# Swapping antibody side chains against a helix-turn-helix protein

The target was a helix-turn-helix DNA binding domain protein from an unclassified Squashvirus, possibly just one domain of it.

Target sequence: MSMRSEIRAALTNSEPMTTDEIVIEVHRIGTPWKATSIRQEVGRMRSAGIITNLDRHPKYGNVEHQPCRYELAS

The starting binder was an antibody Fv: VH: QVQLQESGAELMKPGASVKLSCKTSGYNFKYYPLEWLKQRPGHGLEWVGEIEPAFGSTKYNEKFKGRATFTADTSSNMAYMQLSSLTTEDSAIYYCARGNSFRSYYLDYWGQGTSVTVSS VL: DIVMTQSPSSLSVSAGEKVTLSCKSSQSLLSNRKGTNHVAWYQQKPGQAPKLLIYGASTRASGVPDRFTGSGSGTDFTLTISSVQAEDLAVYYCQNYRTPPYTFGAGTKLELK

Co-folded model of the target and the binder:
Amino acid sequence: MSMRSEIRAALTNSEPMTTDEIVIEVHRIGTPWKATSIRQEVGRMRSAGIITNLDRHPKYGNVEHQPCRYELAS
Amino acid sequence: QVQLQESGAELMKPGASVKLSCKTSGYNFKYYPLEWLKQRPGHGLEWVGEIEPAFGSTKYNEKFKGRATFTADTSSNMAYMQLSSLTTEDSAIYYCARGNSFRSYYLDYWGQGTSVTVSS
Amino acid sequence: DIVMTQSPSSLSVSAGEKVTLSCKSSQSLLSNRKGTNHVAWYQQKPGQAPKLLIYGASTRASGVPDRFTGSGSGTDFTLTISSVQAEDLAVYYCQNYRTPPYTFGAGTKLELK
């Protein structure tokens, strides 16, 4: 399976997850891609609108000192 | 076979710090959340917090923030909880437990518990 | 914080009787995305660590006897023991696992006559 497909699988039917949690889940259920590669792909998927950053304030960015959480956009 | 083996009973004085350990085996330690729980005799269970062992990320129950510190050593499959500024209210049994996944945090395997007694 | 309220606090029954334990949450435990309830039930026998019985409101953990049935959705959850056995003497806890802090109910103590 592709890295993107494994990230989608990790986020499917889950509560929103941080990038670290996505990395761990992909490693647990899928292929052990390099963590940096998974982080980059999460970034690409966010930019493509495939996933949504839930903790970003529309005007000021992140609202708290906690890691951003992501979920599938559709 | 999944096992969580906790350290032995601790007798402590008020104001001291204690460090409890949880040795895991039978699964890949870094792929699962590791949770800490407190139970006073005759009282319910209280979530202390969790550590994600692969990257060291922690979440703490606000009631213990600033006094509890979680660490993990993936080379030895060990998790640790340090609890500082002990009072008699900290006398309890402390459990480590494994969360099922980062998708579902129900606690599928538990340690046997460590008794901590704080008295003068 | 999500408050988990269990009732009754204790009950005493004879072996073979059906019992029903209640757990109510202050907020919905139903997942935003898939319609699963993030609630678990644990059994703690005297002198032992808790043991997972039920997760997802209704799914039995491996090795848990069929007499244990979980049900409910949203904020109201029930654990039913269809025919209580002597070995079921324990305290039963429900737990929120939807959002931290992962709070527990105060427990229901089951006593056998």
């Amino acid at each position: 399976m592709s890295m993107r497909s494994e990230i989608r699988a990790a986020l499917t039917n889950s509560e929103p997850m941080t990038t670290d949690e996505i990395v761990i889940e992909v490693h647990r259920i899928g292929t052990p891609w390099k963590a940096t590669s998974i982080r980059q792909e999460v970034g690409r998927m966010r930019s493509a609108g495939i996933i949504t950053n839930l903790d970003r304030h529309p005007k000021y960015g992140n609202v708290e000192h906690q890691p951003c959480r992501y979920e599938l956009a559709s | 076979q999944v096992q969580l083996q906790e350290s032995g009973a601790e007798l402590m004085k008020p104001g001291a710090s204690v460090k409890l350990s949880c040795k895991t085996s039978g699964y890949n330690f870094k792929y699962y959340p590791l949770e800490w729980l407190k139970q006073r005799p005759g009282h319910g269970l209280e979530w202390v917090g969790e550590i994600e062992p692969a990257f060291g990320s922690t979440k703490y129950n606000e009631k213990f923030k600033g006094r509890a510190t979680f660490t993990a050593d993936t080379s030895s499959n060990m998790a640790y909880m340090q609890l500082s500024s002990l009072t008699t209210e900290d006398s309890a049994i402390y459990y480590c437990a494994r969360g099922n996944s980062f998708r579902s945090y129900y606690l599928d395997y538990w340690g046997q518990g460590t008794s901590v007694t704080v008295s003068s | 914080d999500i408050v988990m309220t269990q009732s009754p606090s204790s009950l005493s029954v004879s072996a073979g009787e059906k019992v029903t334990l209640s757990c109510k949450s202050s907020q919905s435990l139903l997942s935003n995305r898939k319609g699963t309830n993030h609630v678990a039930w644990y059994q703690q026998k005297p002198g032992q660590a808790p043991k997972l019985l039920i997760y997802g409101a209704s799914t039995r953990a491996s090795g848990v006897p069929d007499r244990f049935t979980g049900s409910g959705s949203g904020t109201d959850f029930t654990l039913t023991i269809s025919s209580v056995q002597a070995e079921d003497l324990a305290v039963y806890y429900c737990q929120n696992y939807r959002t931290p802090p992962y709070t527990f109910g105060a427990g229901t103590k089951l006593e056998l006559k």

The site comprised a target loop (Asn13 to Met17), a helix running through Asp20 to Arg28, and Glu71 on a strand. Residues are numbered sequentially along each chain, and those marked heavy or light belong to the antibody. Every structure and outcome here was computed, not measured. Each design was compared with its parent sequence, the best one so far.

Design 1. Heavy F55P replaced a ring lying against target Asp20, Val23 and Ile24, and light K34D a lysine touching Asn13. The predicted effect on binding was detrimental. No reliable pose emerged, but lost ring surface or an added acid near an acidic site may have contributed.

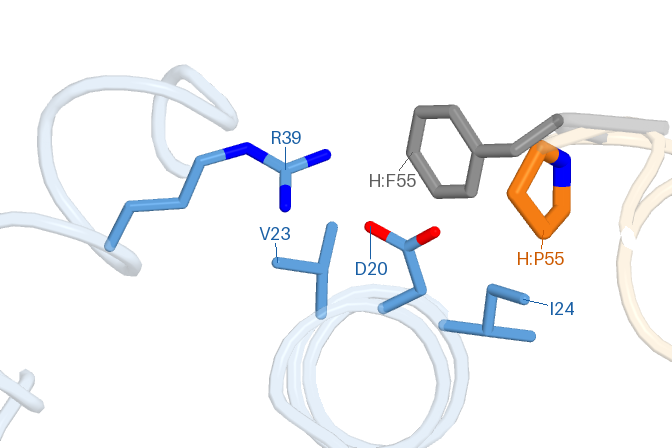
Heavy F55P, laid onto the parent's pose near Asp20, Val23 and Ile24, with the old side chain gray, the new orange and target residues blue. These views use one predicted model apiece and draw its polar contacts as dashes; the text goes by what most predictions agree on, which may be fewer bonds.

Design 2. Heavy R103Y and Y105W changed CDR-H3, where Arg103 hydrogen-bonded to the target backbone at Ala9, Ala10 and Thr12, and Tyr105 to Glu21. Next to the parent, this variant was predicted to bind worse. Its placement was uncertain; perhaps neither ring could reproduce those bonds.

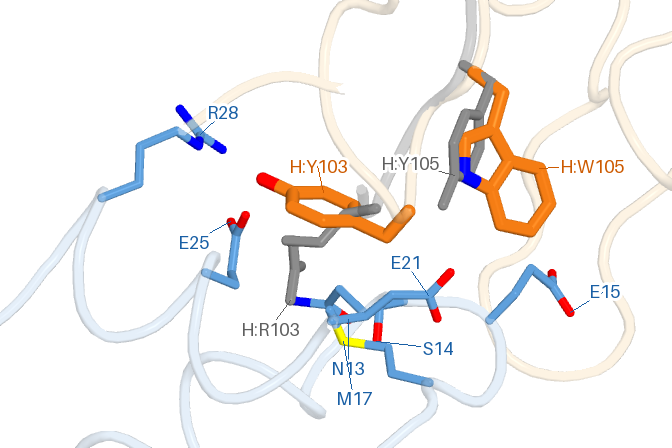
Heavy R103Y and Y105W near target Met17, Glu21 and Glu25.

Design 3. Heavy Y31H swapped a ring resting on target His27 and Arg28, and heavy A54V enlarged a contact with Ile24. The expected effect on affinity was unfavorable. Without a trustworthy pose, the cause stayed unclear.

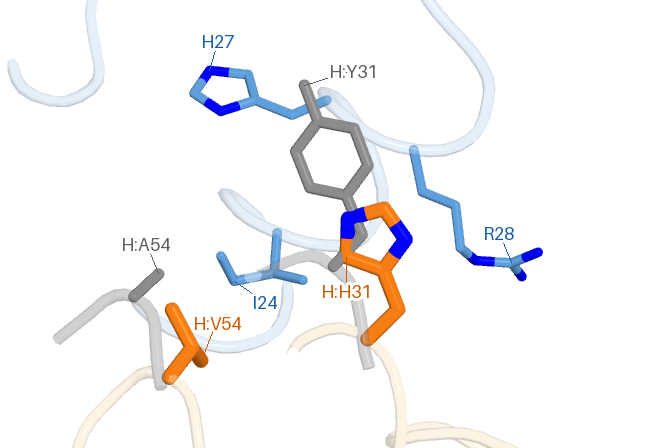
Heavy Y31H and A54V near target Ile24, His27 and Arg28.

Design 4. Heavy S101L replaced a serine grazing target Glu25 and Arg28, while heavy Y105S removed the tyrosine bonded to Glu21. This variant was modelled as a poorer binder than the parent. The complex was unresolved, though leucine may have crowded the helix.

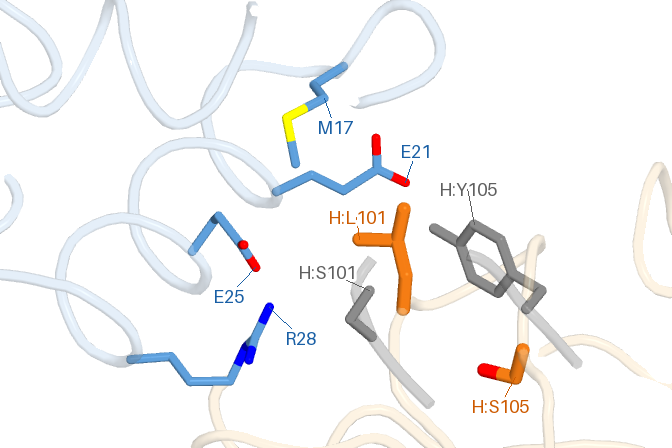
Heavy S101L and Y105S near target Glu21, Glu25 and Arg28.

Design 5. Heavy Y32E replaced a ring against target Arg28, and heavy R103F the backbone-binding arginine. At a glance, the pair seemed to hurt predicted binding. No dependable pose resulted, but phenylalanine's side chain cannot donate the hydrogen bonds arginine had made.

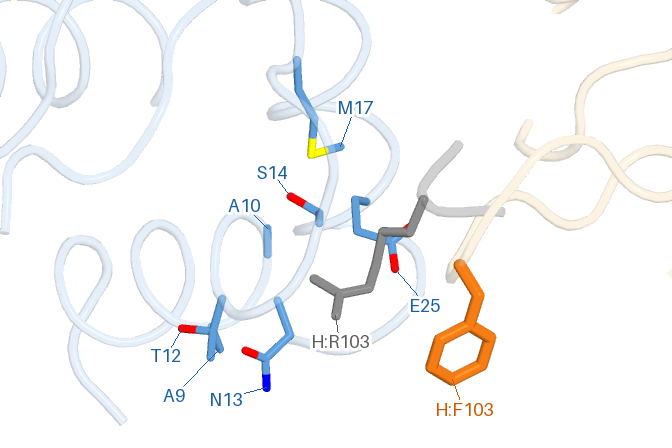
Heavy R103F, laid onto the parent's pose near target Ala9, Ala10 and Thr12.

Design 6. Heavy N100Y changed a residue with no lasting target contact, and heavy F102V shrank one lying on Glu21 and Ile24. Compared with the parent, the design showed a predicted gain in affinity, and both swaps were kept. Valine held the same contacts, tyrosine brushed Arg28, and heavy Ser101 settled against Arg28. The smaller side chain may have let the loop sit better, although heavy Lys59 and Tyr105 lost their bonds to Glu21.

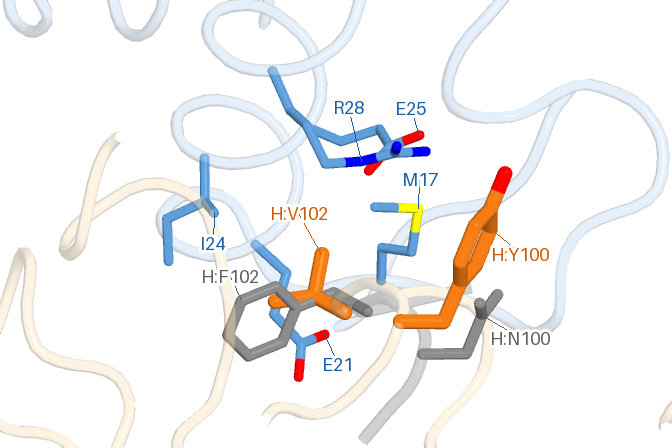
Heavy F102V and N100Y near target Glu21, Ile24 and Arg28.

Design 7. Heavy Y32R replaced the ring on target Arg28, and light R33T shortened a residue touching Ser14. The computed effect on binding was strongly detrimental. The pose was uncertain, but an arginine facing Arg28 could have been repelled.

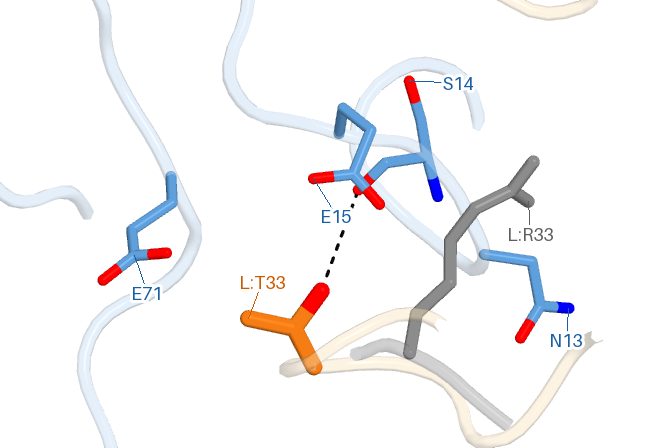
Light R33T near target Ser14, Glu15 and Glu71.

Design 8. Heavy E52Q neutralized an acid near target Glu21 and Ile24, while heavy R103T removed backbone hydrogen bonds and a salt bridge to Glu25. This variant was expected to bind worse than its parent. Glutamine only skimmed Ile24 and threonine kept just Met17, so the lost contacts probably outweighed any relief of repulsion.

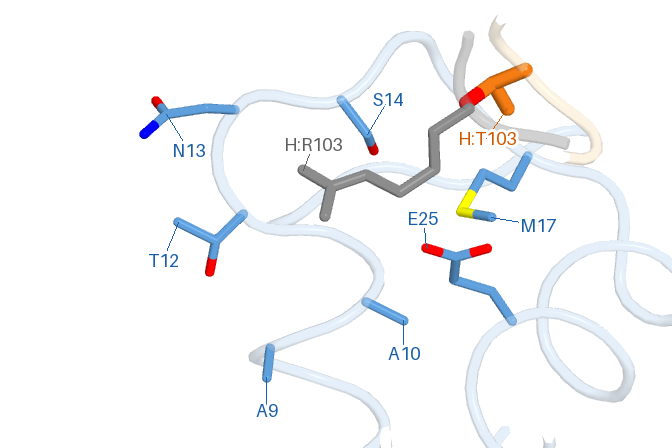
Heavy R103T near target Thr12, Met17 and Glu25.

Design 9. Heavy Y31T trimmed the ring on target His27 and Arg28, and light K34Q uncharged the residue touching Asn13. The predicted effect on affinity was beneficial, and this became the parent sequence. Threonine retained both contacts, suggesting the ring was dispensable. Glutamine lightly touched Asn13 through Glu15, and light Arg98 gained a salt bridge to Glu15 that may have helped.

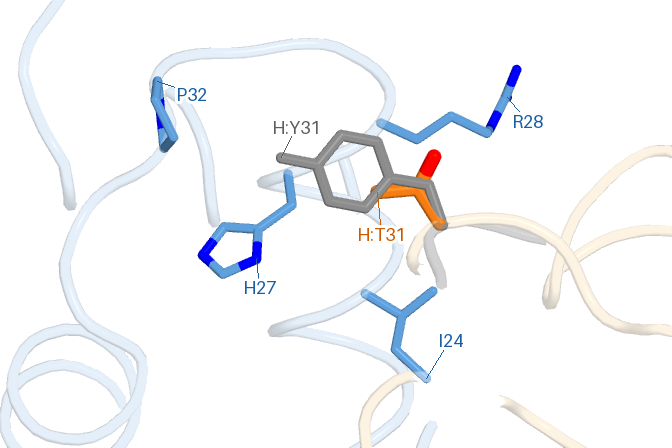
Heavy Y31T near target His27 and Arg28.

Design 10. Heavy A54L enlarged the contact with target Ile24. Light R33Y replaced an arginine that now lay along Ser14 to Pro16 and salt-bridged Glu71. The variant was modelled as a better binder, and both swaps were carried forward. Leucine stayed on Ile24, plausibly burying more nonpolar surface, while tyrosine covered the loop and hydrogen-bonded to Glu71. Heavy Arg103 also gained bonds to Asn13 and Ser14.

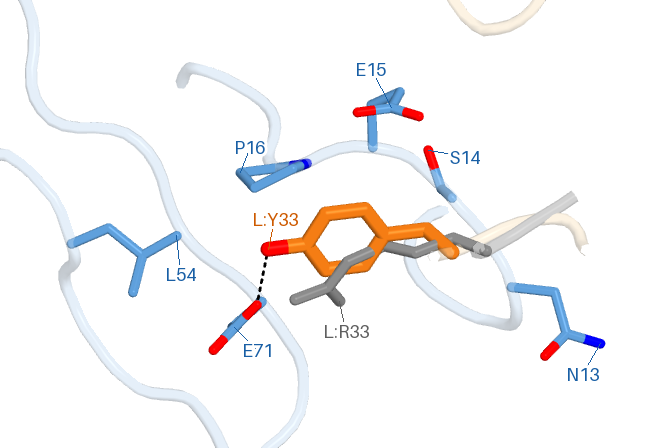
Light R33Y near target Ser14, Glu15, Pro16 and Glu71.

Design 11. Heavy S57Y changed a serine with no regular target contact, and heavy Y105W a tyrosine now just grazing Glu21. On a quick look, predicted binding suffered. The new tyrosine hydrogen-bonded to Asp20, while tryptophan made no consistent contact. These contacts did not readily explain the decline.

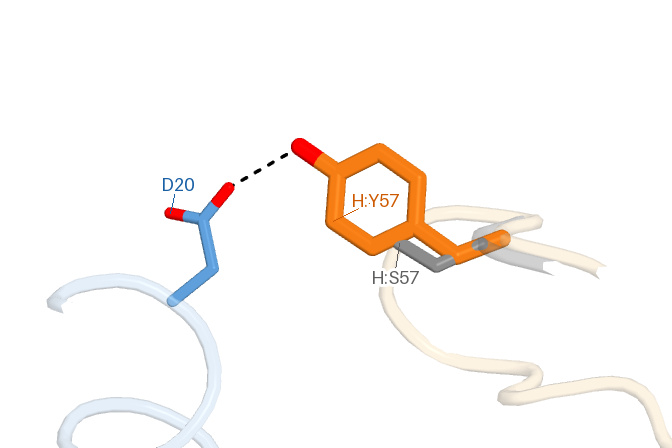
Heavy S57Y near target Asp20.

Design 12. Heavy S101Y enlarged the serine against target Arg28, and light Y33Q removed the ring spanning the loop and Glu71. Relative to the parent, the design showed a large predicted loss of affinity. No convincing pose was found; crowding at the helix or lost loop coverage could have been responsible.

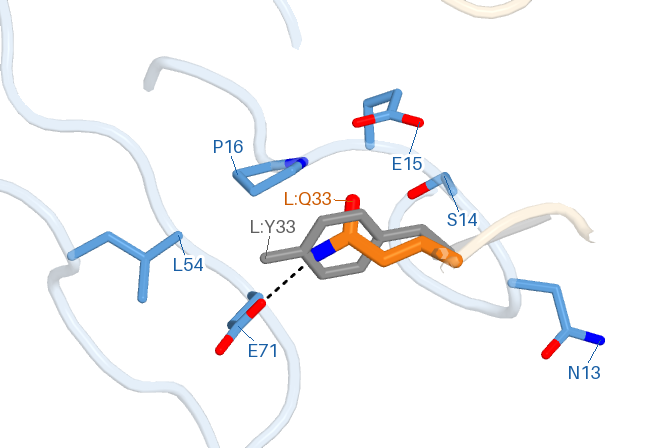
Light Y33Q near target Ser14, Pro16 and Glu71.

Design 13. Heavy F55G deleted the ring on target Asp20, Val23 and Ile24, and heavy R103T replaced the arginine bonded to Ala10 and Thr12 through Ser14. The modelled effect on binding was severely detrimental. Glycine lost steady contact, and threonine touched Glu15 and Met17 without hydrogen bonding. Two anchors had probably weakened at once.

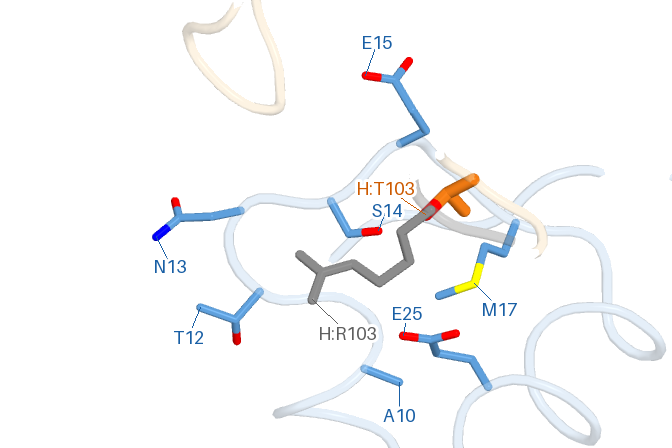
Heavy R103T near target Ser14, Glu15 and Met17.

Design 14. Heavy L54N made the contact with target Ile24 polar, and light Q34Y enlarged a residue skimming Asn13 and Ser14. Next to the parent, it was predicted to bind less well. Tyrosine pressed against both loop residues, but asparagine only brushed Val23 and Ile24, and light Arg98 lost its salt bridge. Either loss might have mattered.

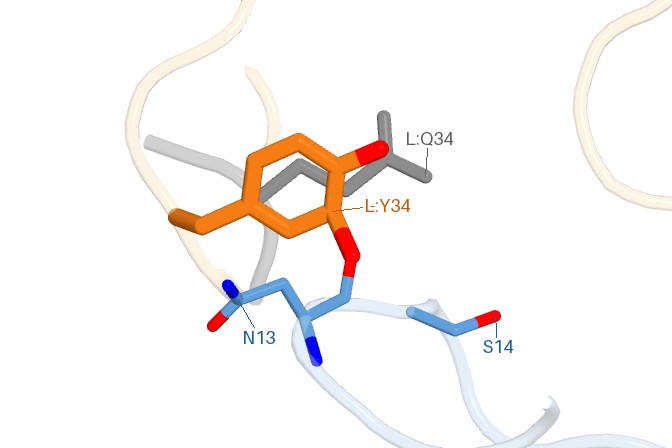
Light Q34Y near target Asn13 and Ser14.

Design 15. Heavy K59A removed a lysine no longer engaging the target, and light Y33W enlarged the ring on the loop and Glu71. Essentially no effect on affinity was expected, so the parent stayed. Tryptophan preserved the loop contacts and the Glu71 hydrogen bond and also reached Pro58, suggesting either ring could serve.

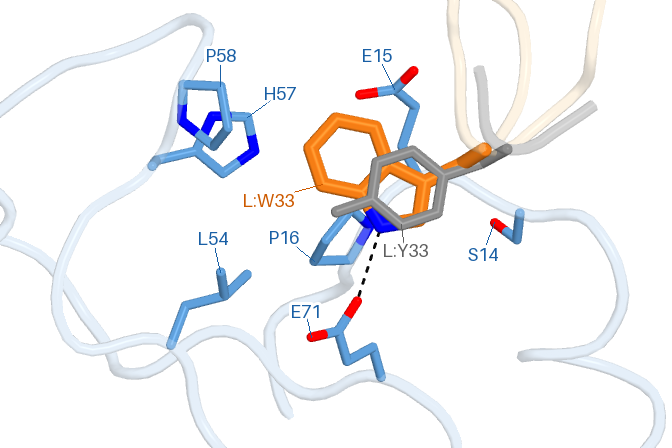
Light Y33W near target Pro16, Pro58 and Glu71.

Design 16. Heavy L54G stripped the side chain from against target Ile24, and light R98K changed the arginine paired with Glu15. This variant was computed to be a far worse binder. Neither new residue held a contact. Lysine kept the charge but apparently could not match arginine's reach or bonding geometry.

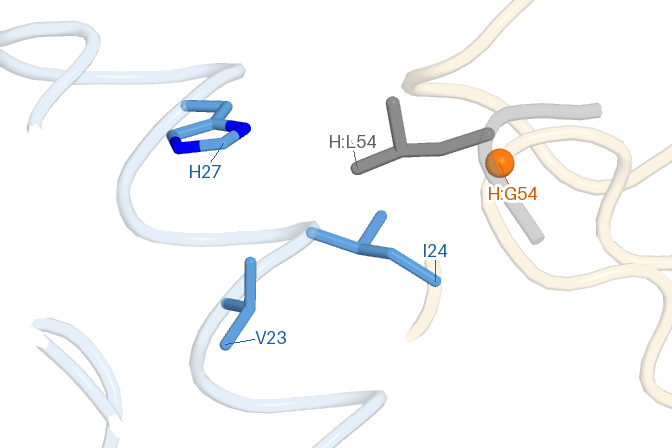
Heavy L54G near target Val23, Ile24 and His27.

Design 17. Heavy L54E put an acid at the target's Ile24, and light Y33L replaced the ring bonded to Glu71. In short, the pair appeared to hurt modelled binding. Glutamate still touched Ile24 and hydrogen-bonded to His27, but leucine lost Pro16 and Glu71. Those losses, or charge against a nonpolar surface, may have been costly.

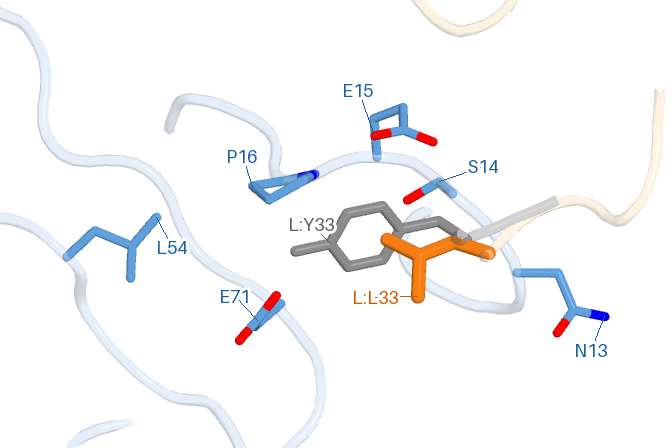
Light Y33L near target Glu15, Pro16 and Glu71.

Design 18. Heavy T31V changed the residue on target His27 and Arg28, and heavy R103N shortened the arginine bonded along the loop. Compared with the parent, the design showed a predicted gain in affinity, and both swaps were kept. Valine added a nonpolar contact with Ile24. Asparagine nestled against Ser14, Glu15 and Met17 and hydrogen-bonded to the Glu15 backbone, which may explain why it fared better than threonine, though the accompanying swaps differed.

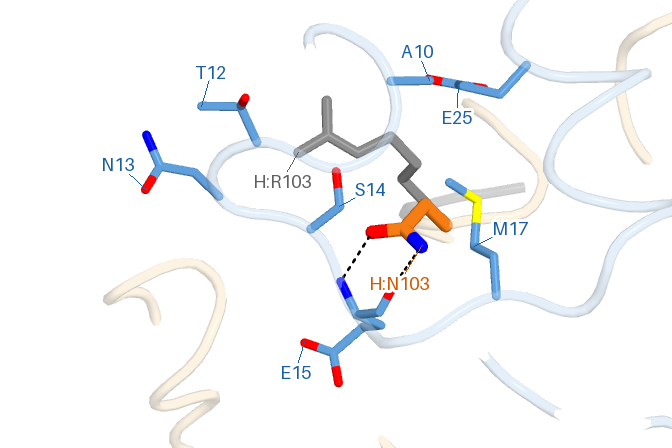
Heavy R103N near target Ser14, Glu15 and Met17.

Design 18 was the best overall, with a confidently modelled interface and far better predicted binding than the start. It carried heavy Y31V, A54L, N100Y, F102V and R103N, plus light R33Y and K34Q.

Final sequence: VH: QVQLQESGAELMKPGASVKLSCKTSGYNFKVYPLEWLKQRPGHGLEWVGEIEPLFGSTKYNEKFKGRATFTADTSSNMAYMQLSSLTTEDSAIYYCARGYSVNSYYLDYWGQGTSVTVSS VL: DIVMTQSPSSLSVSAGEKVTLSCKSSQSLLSNYQGTNHVAWYQQKPGQAPKLLIYGASTRASGVPDRFTGSGSGTDFTLTISSVQAEDLAVYYCQNYRTPPYTFGAGTKLELK

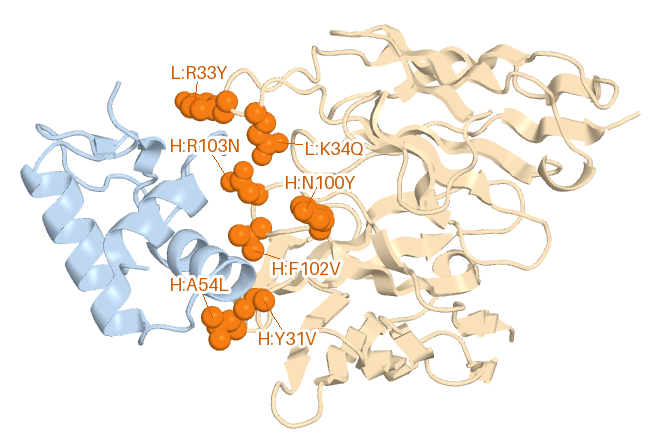
The final complex, with the target pale blue, the binder pale orange and side chains changed from the start as orange spheres.

Swaps always came in pairs, so single-residue preferences remain inferences. On the target helix, the predictions favored nonpolar side chains around Ile24: heavy Val31, Leu54, Phe55 and Val102. Against Arg28, they favored keeping heavy Tyr32 and a small residue at heavy 101. On the target loop, they favored a backbone hydrogen-bond donor at heavy 103, light Ser31 and Arg98 bonding to Glu15, and a ring at light 33, tyrosine or tryptophan, that covers Pro16 and donates a hydrogen bond to Glu71.

The predictions argued against glycine at heavy 54 or 55, polar residues at heavy 54, charge at heavy 32, bulk at heavy 101, rings or threonine at heavy 103, and lysine at light 98.